Our target is a DUF7264 domain-containing protein from Actinomycetes, and the sequence here may be just one domain of it.

Target: MLGWRAIHEDINLGQGDFIASRINPGGALPPGASAEIIWDTTPAPTTWTGAIDGDTVSWREEKEDVADIPHGTPFTAWLHYPNAETETDDDYEWIIGRGVRDPRP

The site is a surface of strands and neighbouring loops, where acidic side chains mix with hydrophobic and aromatic ones. We approach it with a nanobody, numbered sequentially along its chain rather than by an antibody scheme.

Starting nanobody: EVQLVESGGGLVQPGGSLRLSCTASGMISSNYRMGWYRQAPGNQRELAATIHSNGVTSYADSVKGRFTISRDKNTVYLQMNSLKPEDTAVYYCHLRLFGFRPGSDSYWGQGTQVTVSS

Predicted starting complex, target first:
Amino acid sequence: MLGWRAIHEDINLGQGDFIASRINPGGALPPGASAEIIWDTTPAPTTWTGAIDGDTVSWREEKEDVADIPHGTPFTAWLHYPNAETETDDDYEWIIGRGVRDPRP
Amino acid sequence: EVQLVESGGGLVQPGGSLRLSCTASGMISSNYRMGWYRQAPGNQRELAATIHSNGVTSYADSVKGRFTISRDKNTVYLQMNSLKPEDTAVYYCHLRLFGFRPGSDSYWGQGTQVTVSS
């Protein structure tokens, strides 16, 4: 397998709060790492920052903030690893998809 | 343009304290990580402490309990207590901005010498 490949998966936006977690298959994230869901919203991107505990990234977003993301909005979930040996981080596209919202009756 | 202005280094005796500061100007993103890396002669540069714009802090094991990173607006402070000769290094302020499009938004200070003389 050559190179890093993002997982293609949609986010269910629902009517309530967003609470989710995802295990990093690469193991525990190092000190200074961050994980971010970045939504392609207009006029500027919206960022949901994940909480890291060992190999697990979790998100909790209040229902009011979830409601601000339109159905069909593209997102990328990024992993950012500090790299002390270079001038930049190692950045990986972890998950790519769209936000989807169940229709209301 | 983003600019980083560092201050606070110097010479101290073992057990002493120093406070580093780093002010970022020209930032246009509210999503970022700031902190310090350090490099002693003959060693690789290593992370010392970081703070994310959401308030989450991270520390190298070698400094936990002795160093405290904090933020006030666009200035980040590193309070270094109980300093040891092993903490002697050049400390570089680092800023990483996060955005939707990938790119190199990493900025480094000029470095501040910290010397702990036994």
């Amino acid at each position: 397998m050559l190179g890093w490949r993002a997982i293609h998966e949609d986010i269910n936006l629902g009517q309530g709060d967003f609470i989710a977690s995802r295990i990093n298959p690469g193991g525990a994230l190092p000190p200074g790492a961050s994980a971010e869901i970045i939504w392609d919203t207009t006029p500027a991107p919206t960022t949901w920052t994940g909480a890291i505990d060992g190999d697990t990234v979790s998100w909790r977003e209040e229902k009011e903030d979830v409601a601000d993301i339109p159905h069909g909005t593209p997102f990328t979930a990024w992993l950012h690893y500090p790299n002390a040996e270079t001038e930049t981080d190692d950045d990986y596209e972890w998950i790519i998809g769209r936000g989807v919202r169940d229709p209301r009756p | 343009e983003v600019q980083l202005v560092e201050s606070g280094g110097g010479l101290v005796q073992p057990g002493g304290s120093l406070r580093l500061s780093c002010t970022a100007s020209g930032m246009i993103s509210s999503n970022y990580r700031m902190g310090w890396y350090r490099q002693a002669p003959g060693n690789q540069r290593e992370l010392a402490a970081t703070i994310h714009s959401n308030g989450v802090t991270s520390y190298a094991d070698s400094v936990k309990g002795r160093f405290t990173i904090s933020r006030d607006k666009n200035t980040v402070y590193l309070q270094m207590n109980s300093l040891k000769p092993e903490d002697t290094a050049v400390y570089y302020c680092h800023l990483r901005l996060f955005g939707f499009r990938p790119g190199s938004d990493s900025y480094w200070g000029q470095g501040t010498q910290v010397t702990v003389s036994s």

At the outset, the binder's N31 and H52 hydrogen-bond to target E36, while its R33 and R96 form salt bridges with target D89, and R96 also with D91. In CDR3, F98 lies against target E36 and H80, F100 against target I38, W39, D40 and P45, and P102 against target W78. Every edit is to the nanobody, and each variant builds on the running best. All structures here are predicted, and every verdict on binding is computed from them rather than measured.

## Position 52

Following H52W in CDR2, this binder is predicted to bind the target more weakly. The histidine hydrogen-bonds to target E36 and rests against T49; with tryptophan, the model cannot place the binder reliably. The larger ring may simply not fit. We keep the starting design.

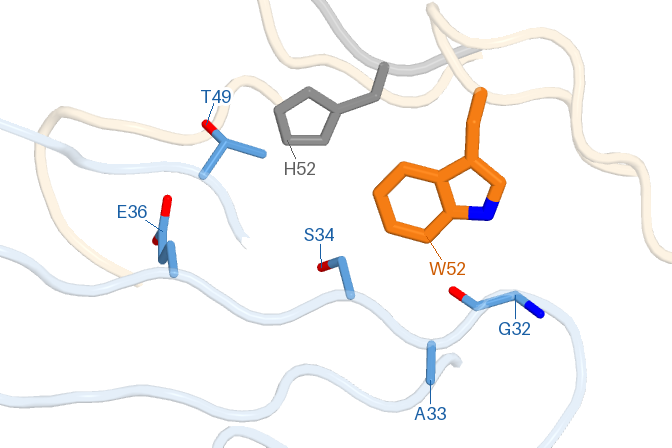
H52W near target S34, E36 and T49, with the old side chain gray, the new one orange and target residues blue. Throughout, dashed lines are the polar contacts of just the one model drawn; only those that persist from model to model count as bonds in the text.

## Position 100

Binding to the target under F100W in CDR3 is predicted to be about preserved. Tryptophan keeps the phenylalanine's contacts with target I38, D40 and P45, but loses W39. This patch seems to accept either aromatic ring, so we stay with phenylalanine.

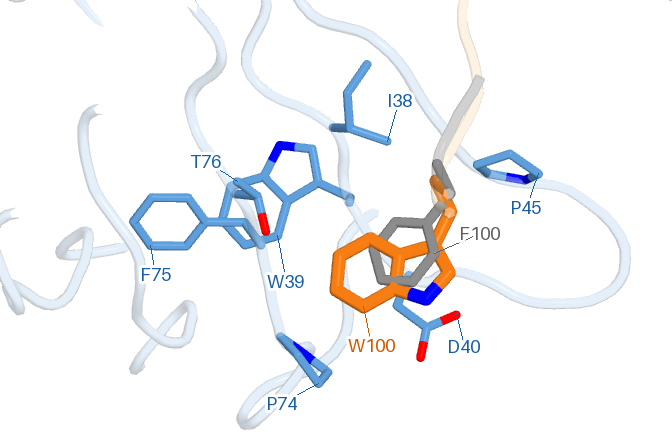
F100W beside target I38, W39, D40 and P45.

## Positions 96 and 102

The modelled interaction made by the R96K, P102A variant gains strength over the running best. Both edits are in CDR3. Lysine gives up arginine's salt bridge to target D89, but keeps the one to D91 and lies along H80 and D89. Alanine meets target W78, as proline did. A slimmer positive side chain may suit this acidic patch, though we cannot separate the edits. Both go forward.

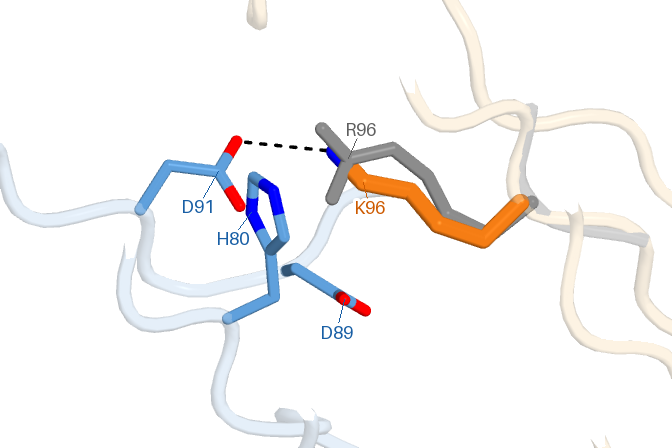
R96K among target H80, D89 and D91.

## Positions 56, 100 and 106

Following V56D in CDR2, with F100W and S106H in CDR3, predicted binding is much weaker. Before the edits, V56 has no lasting contact, F100 covers target I38, D40 and P45, and S106 touches target T88. Afterwards there is no dependable binding geometry, so we cannot single out a cause. We set all three aside.

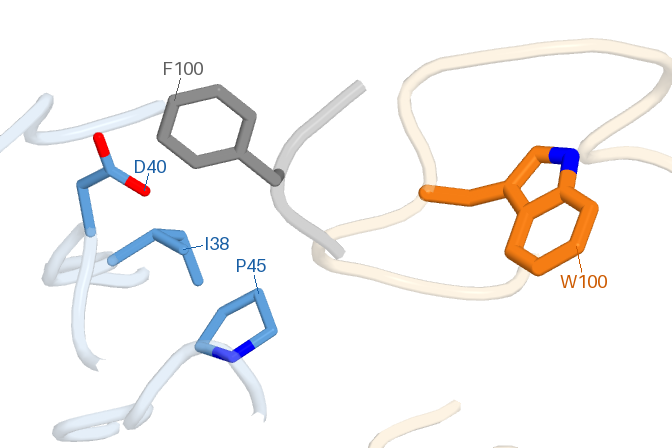
F100W near target I38, D40 and P45, with the variant laid onto the earlier design's pose.

## Positions 59, 100 and 106

Binding under Y59W in CDR2, again with F100W and S106H, is predicted to be severely impaired. Y59 only grazes target P31, and the variant has no trustworthy placement. Suspicion falls on the shared pair of edits, and we discard the variant.

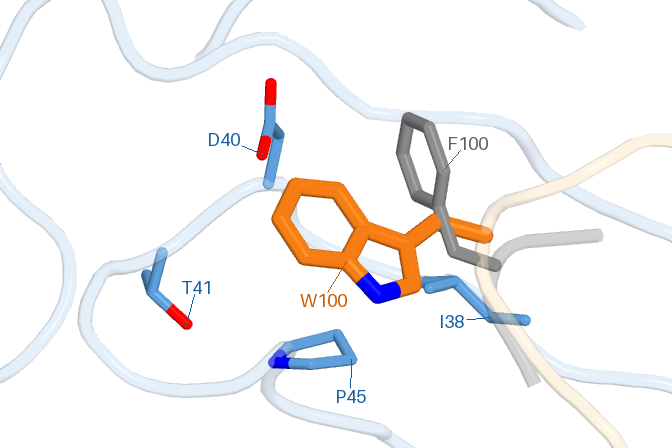
F100W near target I38, D40, T41 and P45.

## Positions 29, 100 and 106

The modelled interaction made by the S29P, F100W, S106H variant loses a great deal of strength. S29, in CDR1, has no persistent target contact to lose, yet the complex again becomes uncertain. That points once more to the shared pair, and nothing is kept.

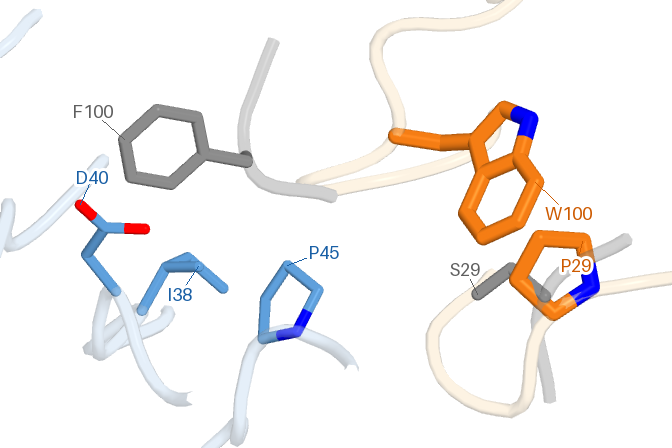
F100W and S29P, with target I38, D40 and P45 drawn and the variant laid onto the earlier design's pose.

## Position 106

Following S106H alone, this binder is expected to bind far more weakly. The small serine sits against target T88, and with histidine no reliable complex emerges. Perhaps the ring cannot be accommodated in this background. This edit could account for the previous three losses, and we keep serine.

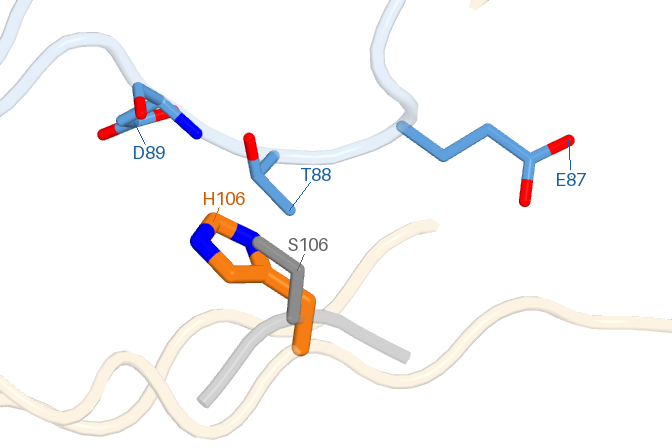
S106H beside target E87, T88 and D89.

## Positions 31, 56 and 102

Predicted binding under N31A, V56D and A102P is improved. In CDR1, alanine touches target T47 just as asparagine did. D56 makes no lasting contact, and the restored proline stays against target W78. Meanwhile, binder L47 loses target P31, and binder F100 loses target I38 and D40. These contacts do not explain the gain, but all three edits go forward.

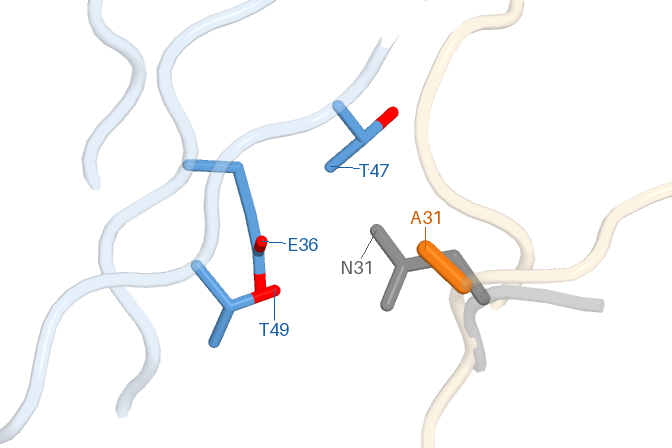
N31A near target E36, T47 and T49.

## Positions 50, 58 and 96

The modelled interaction made by the T50D, S58T, K96R variant loses much of the running best's strength. In CDR2, T50 brushes target G32 and S58 hydrogen-bonds to its backbone, while K96 pairs with target D91. The variant cannot be placed with confidence. Arginine was workable at 96 in the starting design, so I would suspect the added charge or branching near target G32. We keep none of them.

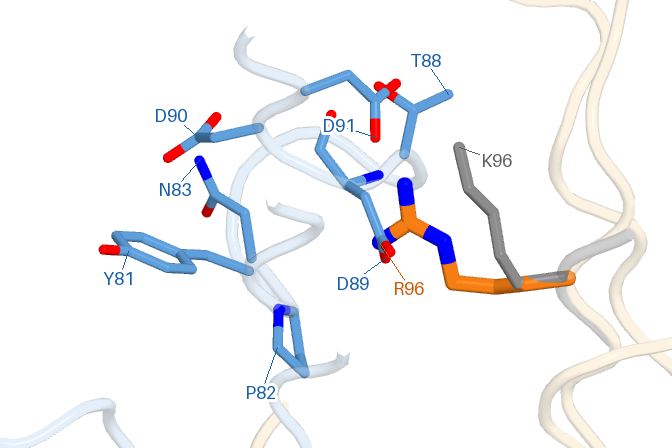
K96R near target T88, D89, D90 and D91, with the variant laid onto the earlier design's pose.

## Positions 52, 96 and 106

Following H52L, K96R and S106A, this binder is predicted to bind much more weakly. Leucine cannot make the histidine's hydrogen bond to target E36, and the other edits alter the side chains facing target D91 and T88. Without a credible pose we cannot apportion the loss, and the running best stands.

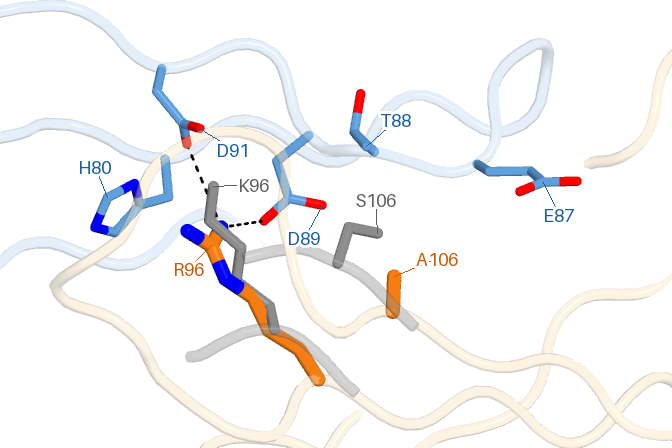
K96R and S106A near target H80, E87, T88, D89 and D91.

## Positions 33, 94 and 102

Binding under R33K, H94K and P102R is predicted to be badly impaired. In CDR1, R33 links the target's G32 backbone and D89. H94 in CDR3 skims target E87 and D89, and P102 meets target W78. The edited binder finds no convincing placement. Evidently more positive charge is not enough, even at an acidic site, and we drop these edits.

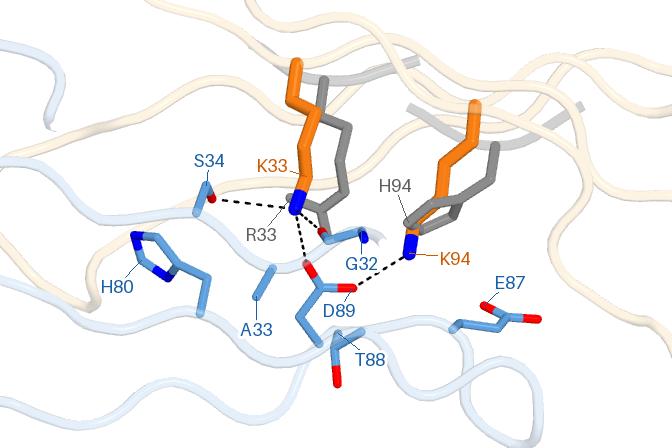
R33K and H94K near target G32, S34, E87 and D89.

## Positions 94 and 98

The modelled interaction made by the H94L, F98L variant loses strength against the running best. L94 loses the histidine's faint contacts. L98 still meets target E36 and H80, but no longer S34. Target T47 gains a hydrogen bond from the binder's G99 backbone and loses touch with binder A31. Leucine may cover this surface less well than a flat ring, though H94L could also contribute. Neither is kept.

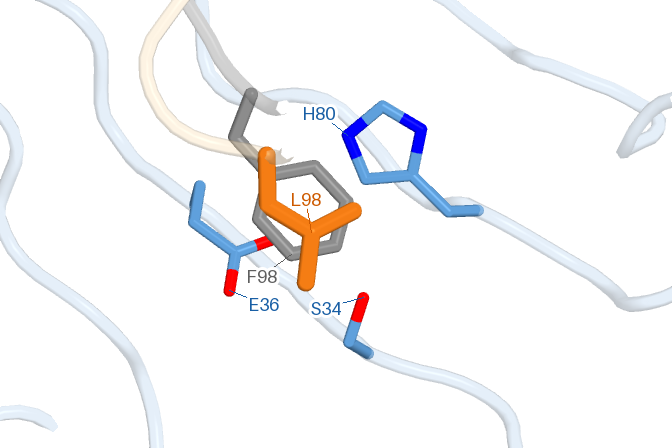
F98L beside target S34, E36 and H80.

## Positions 50, 58 and 94

Following T50G, S58A and H94R, predicted binding is far weaker, and the binder's position becomes uncertain. Alanine removes the hydroxyl that S58 offers the target's G32 backbone, glycine removes the neighbouring side chain, and arginine adds bulk and charge near target E87 and D89. Any of these might matter, and we leave them behind.

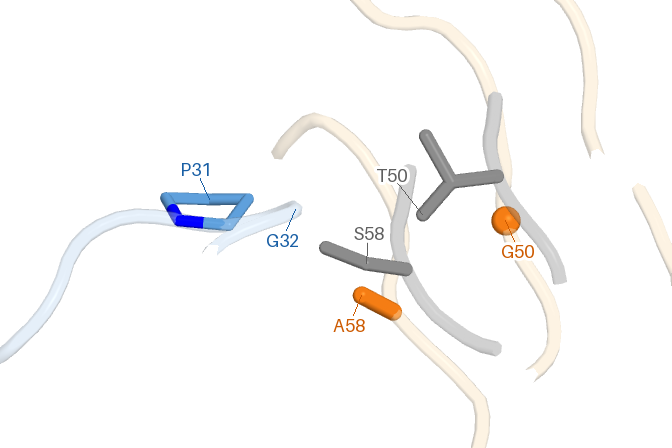
S58A and T50G beside target P31 and G32.

## Positions 94, 98 and 102

Binding under H94N, F98Y and P102A is predicted to be impaired. Tyrosine keeps the phenylalanine's contacts and adds a hydrogen bond to target S34. But N94 makes no lasting contact, and A102 only grazes target W78 and D91. Binder R33 shifts toward target G32, A33 and S34, losing its salt bridge to D89, while binder K96 loses target H80 and D91. The new hydrogen bonds apparently do not repay the lost charge pairs, so the running best stays.

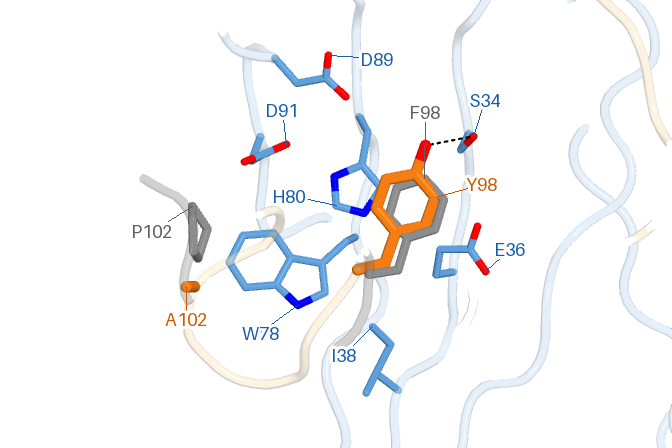
F98Y and P102A near target S34, E36, W78, H80 and D91.

## Position 99

The modelled interaction made by the G99R variant gains strength over the running best. Glycine skims target I38 and P45, and arginine only skims I38 and W78. But next door, binder F100 regains target I38 and D40 and reaches P74, although binder F98 loses target S34 and binder P102 loses target W78. Replacing flexible glycine may settle this CDR3 loop so that F100 sits better. We carry R99 forward.

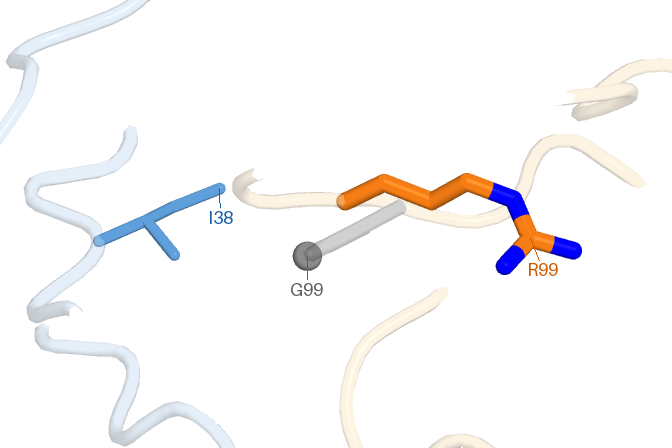
G99R beside target I38.

## Positions 52, 100 and 106

Following H52V, F100W and S106H, this binder is predicted to bind more strongly. Valine gives up the hydrogen bond to target E36 but stays against T49. Tryptophan adds target W39 to the I38, D40, P45, P74 and F75 already covered. H106 keeps target T88, reaches D89, and hydrogen-bonds to the D89 backbone where serine used that of E87.

Elsewhere, binder N54 gains a hydrogen bond to target T49, binder R45 trades backbone hydrogen bonds for a salt bridge to target E87, and binder L47 moves from target P82 to P31. Remember that S106H was very costly on its own. The compact valine, or the edits accumulated since, may let the binder sit differently and make room. All three go forward.

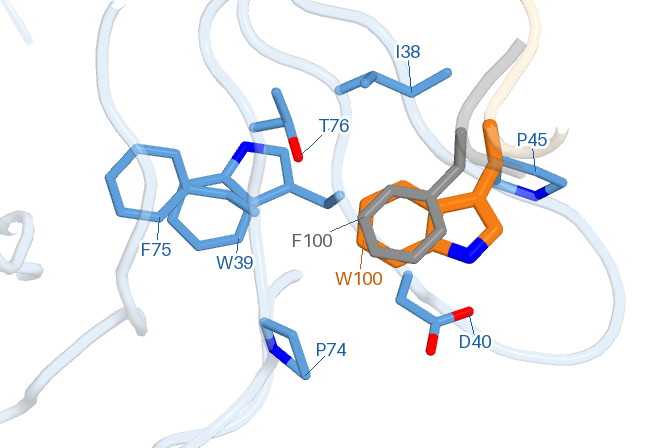
F100W among target I38, W39, D40, P45, P74 and F75.

## Positions 56, 58 and 98

Binding under D56N, S58G and F98Q is predicted to be greatly impaired. By now, binder D56 touches target A51 and hydrogen-bonds to the I52 backbone. S58 holds the target's G32 backbone, and F98 spans target S34, E36, T47, T49 and H80. The variant yields no reliable pose, plausibly because a hydroxyl and an aromatic ring go at once. We reject it.

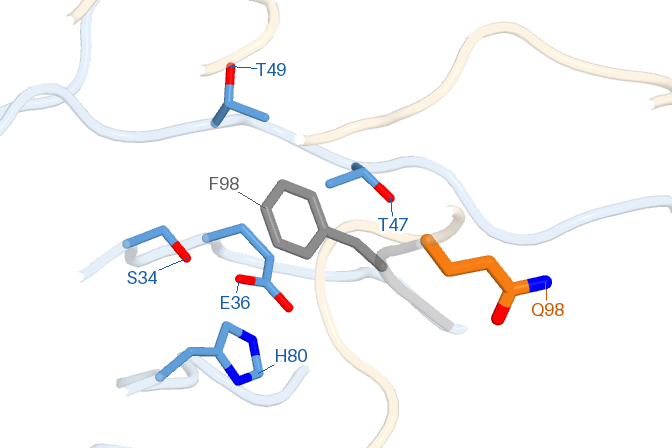
F98Q near target S34, E36, T47, T49 and H80, with the variant laid onto the earlier design's pose.

## Positions 58 and 98

The modelled interaction made by the S58R, F98Y variant loses considerable strength, and its geometry is uncertain. Arginine replaces a small side chain bonded to the target's G32 backbone, and tyrosine adds a hydroxyl to the ring lying against target E36 and H80. Either could crowd the interface. We keep serine and phenylalanine.

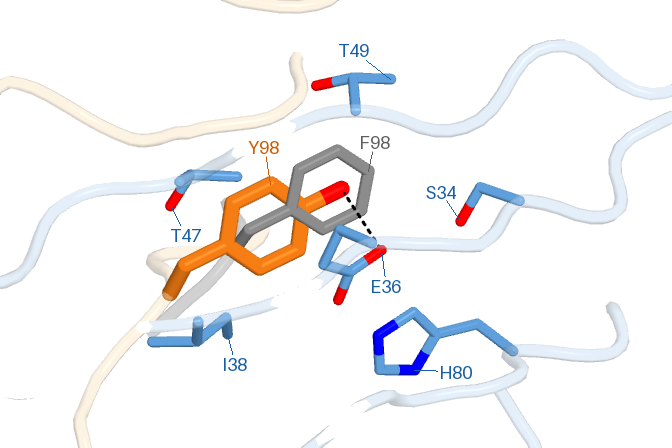
F98Y near target S34, E36, T47, T49 and H80.

## Positions 29, 32 and 104

Following S29P and Y32N in CDR1, with S104N in CDR3, this binder is predicted to bind more strongly. None of these positions holds a lasting target contact before or after. Binder R33 even loses its hydrogen bond to the target's G32 backbone, and binder F98 loses target S34. The contacts leave this gain unexplained, though loop shape may play a part. We keep all three.

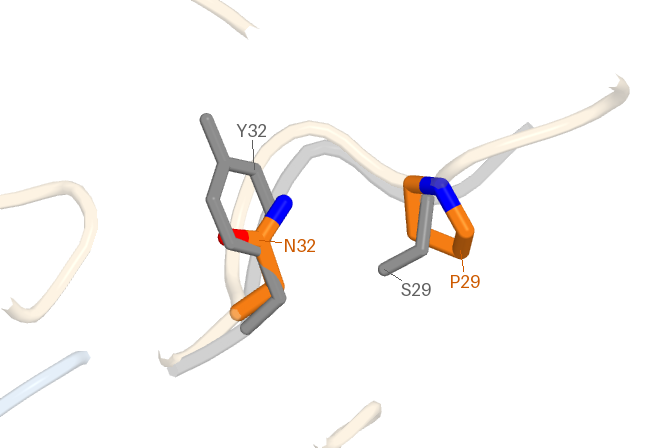
S29P and Y32N, with no target residue close enough to be drawn.

## What the target asks for

That variant is the overall best, with a confidently modelled interface and far stronger predicted binding than the start. It carries S29P, N31A, Y32N, H52V, V56D, R96K, G99R, F100W, S104N and S106H.

Final nanobody: EVQLVESGGGLVQPGGSLRLSCTASGMIPSANRMGWYRQAPGNQRELAATIVSNGDTSYADSVKGRFTISRDKNTVYLQMNSLKPEDTAVYYCHLKLFRWRPGNDHYWGQGTQVTVSS

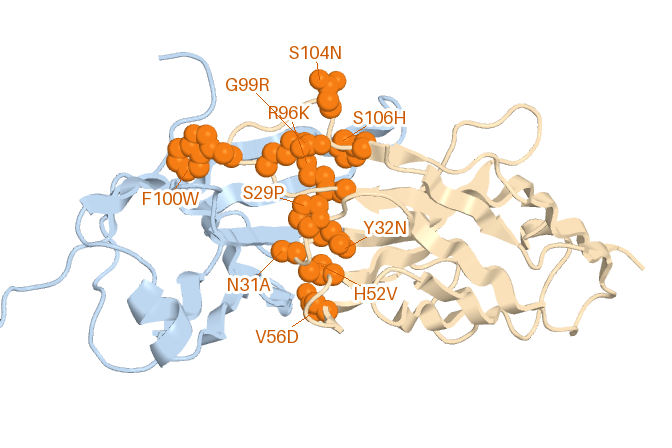
The whole final complex, with the target pale blue, the binder pale orange and side chains that differ from the start as orange spheres.

So what do the predictions favor? They favor aromatic rings in CDR3: phenylalanine at binder position 98, over target E36, T47, T49 and H80, and tryptophan or phenylalanine at 100, on the patch around target I38 and P45. Arginine in place of glycine between them helps, apparently indirectly. They also favor well-placed positive charge, with binder R33 at target D89, K96 at target D89 and D91, and framework R45 at target E87.

In CDR2, they favor compact side chains: V52 and N54 at target T49, D56 at the target's I52 backbone, and S58 at its G32 backbone. Avoid tryptophan at 52, and be wary of replacing binder S58, H94 or F98. Every variant that did so lost predicted strength, although always with other edits present. Finally, treat histidine at 106 as conditional: the predictions favor it only together with V52 and W100, in a binder already carrying R99.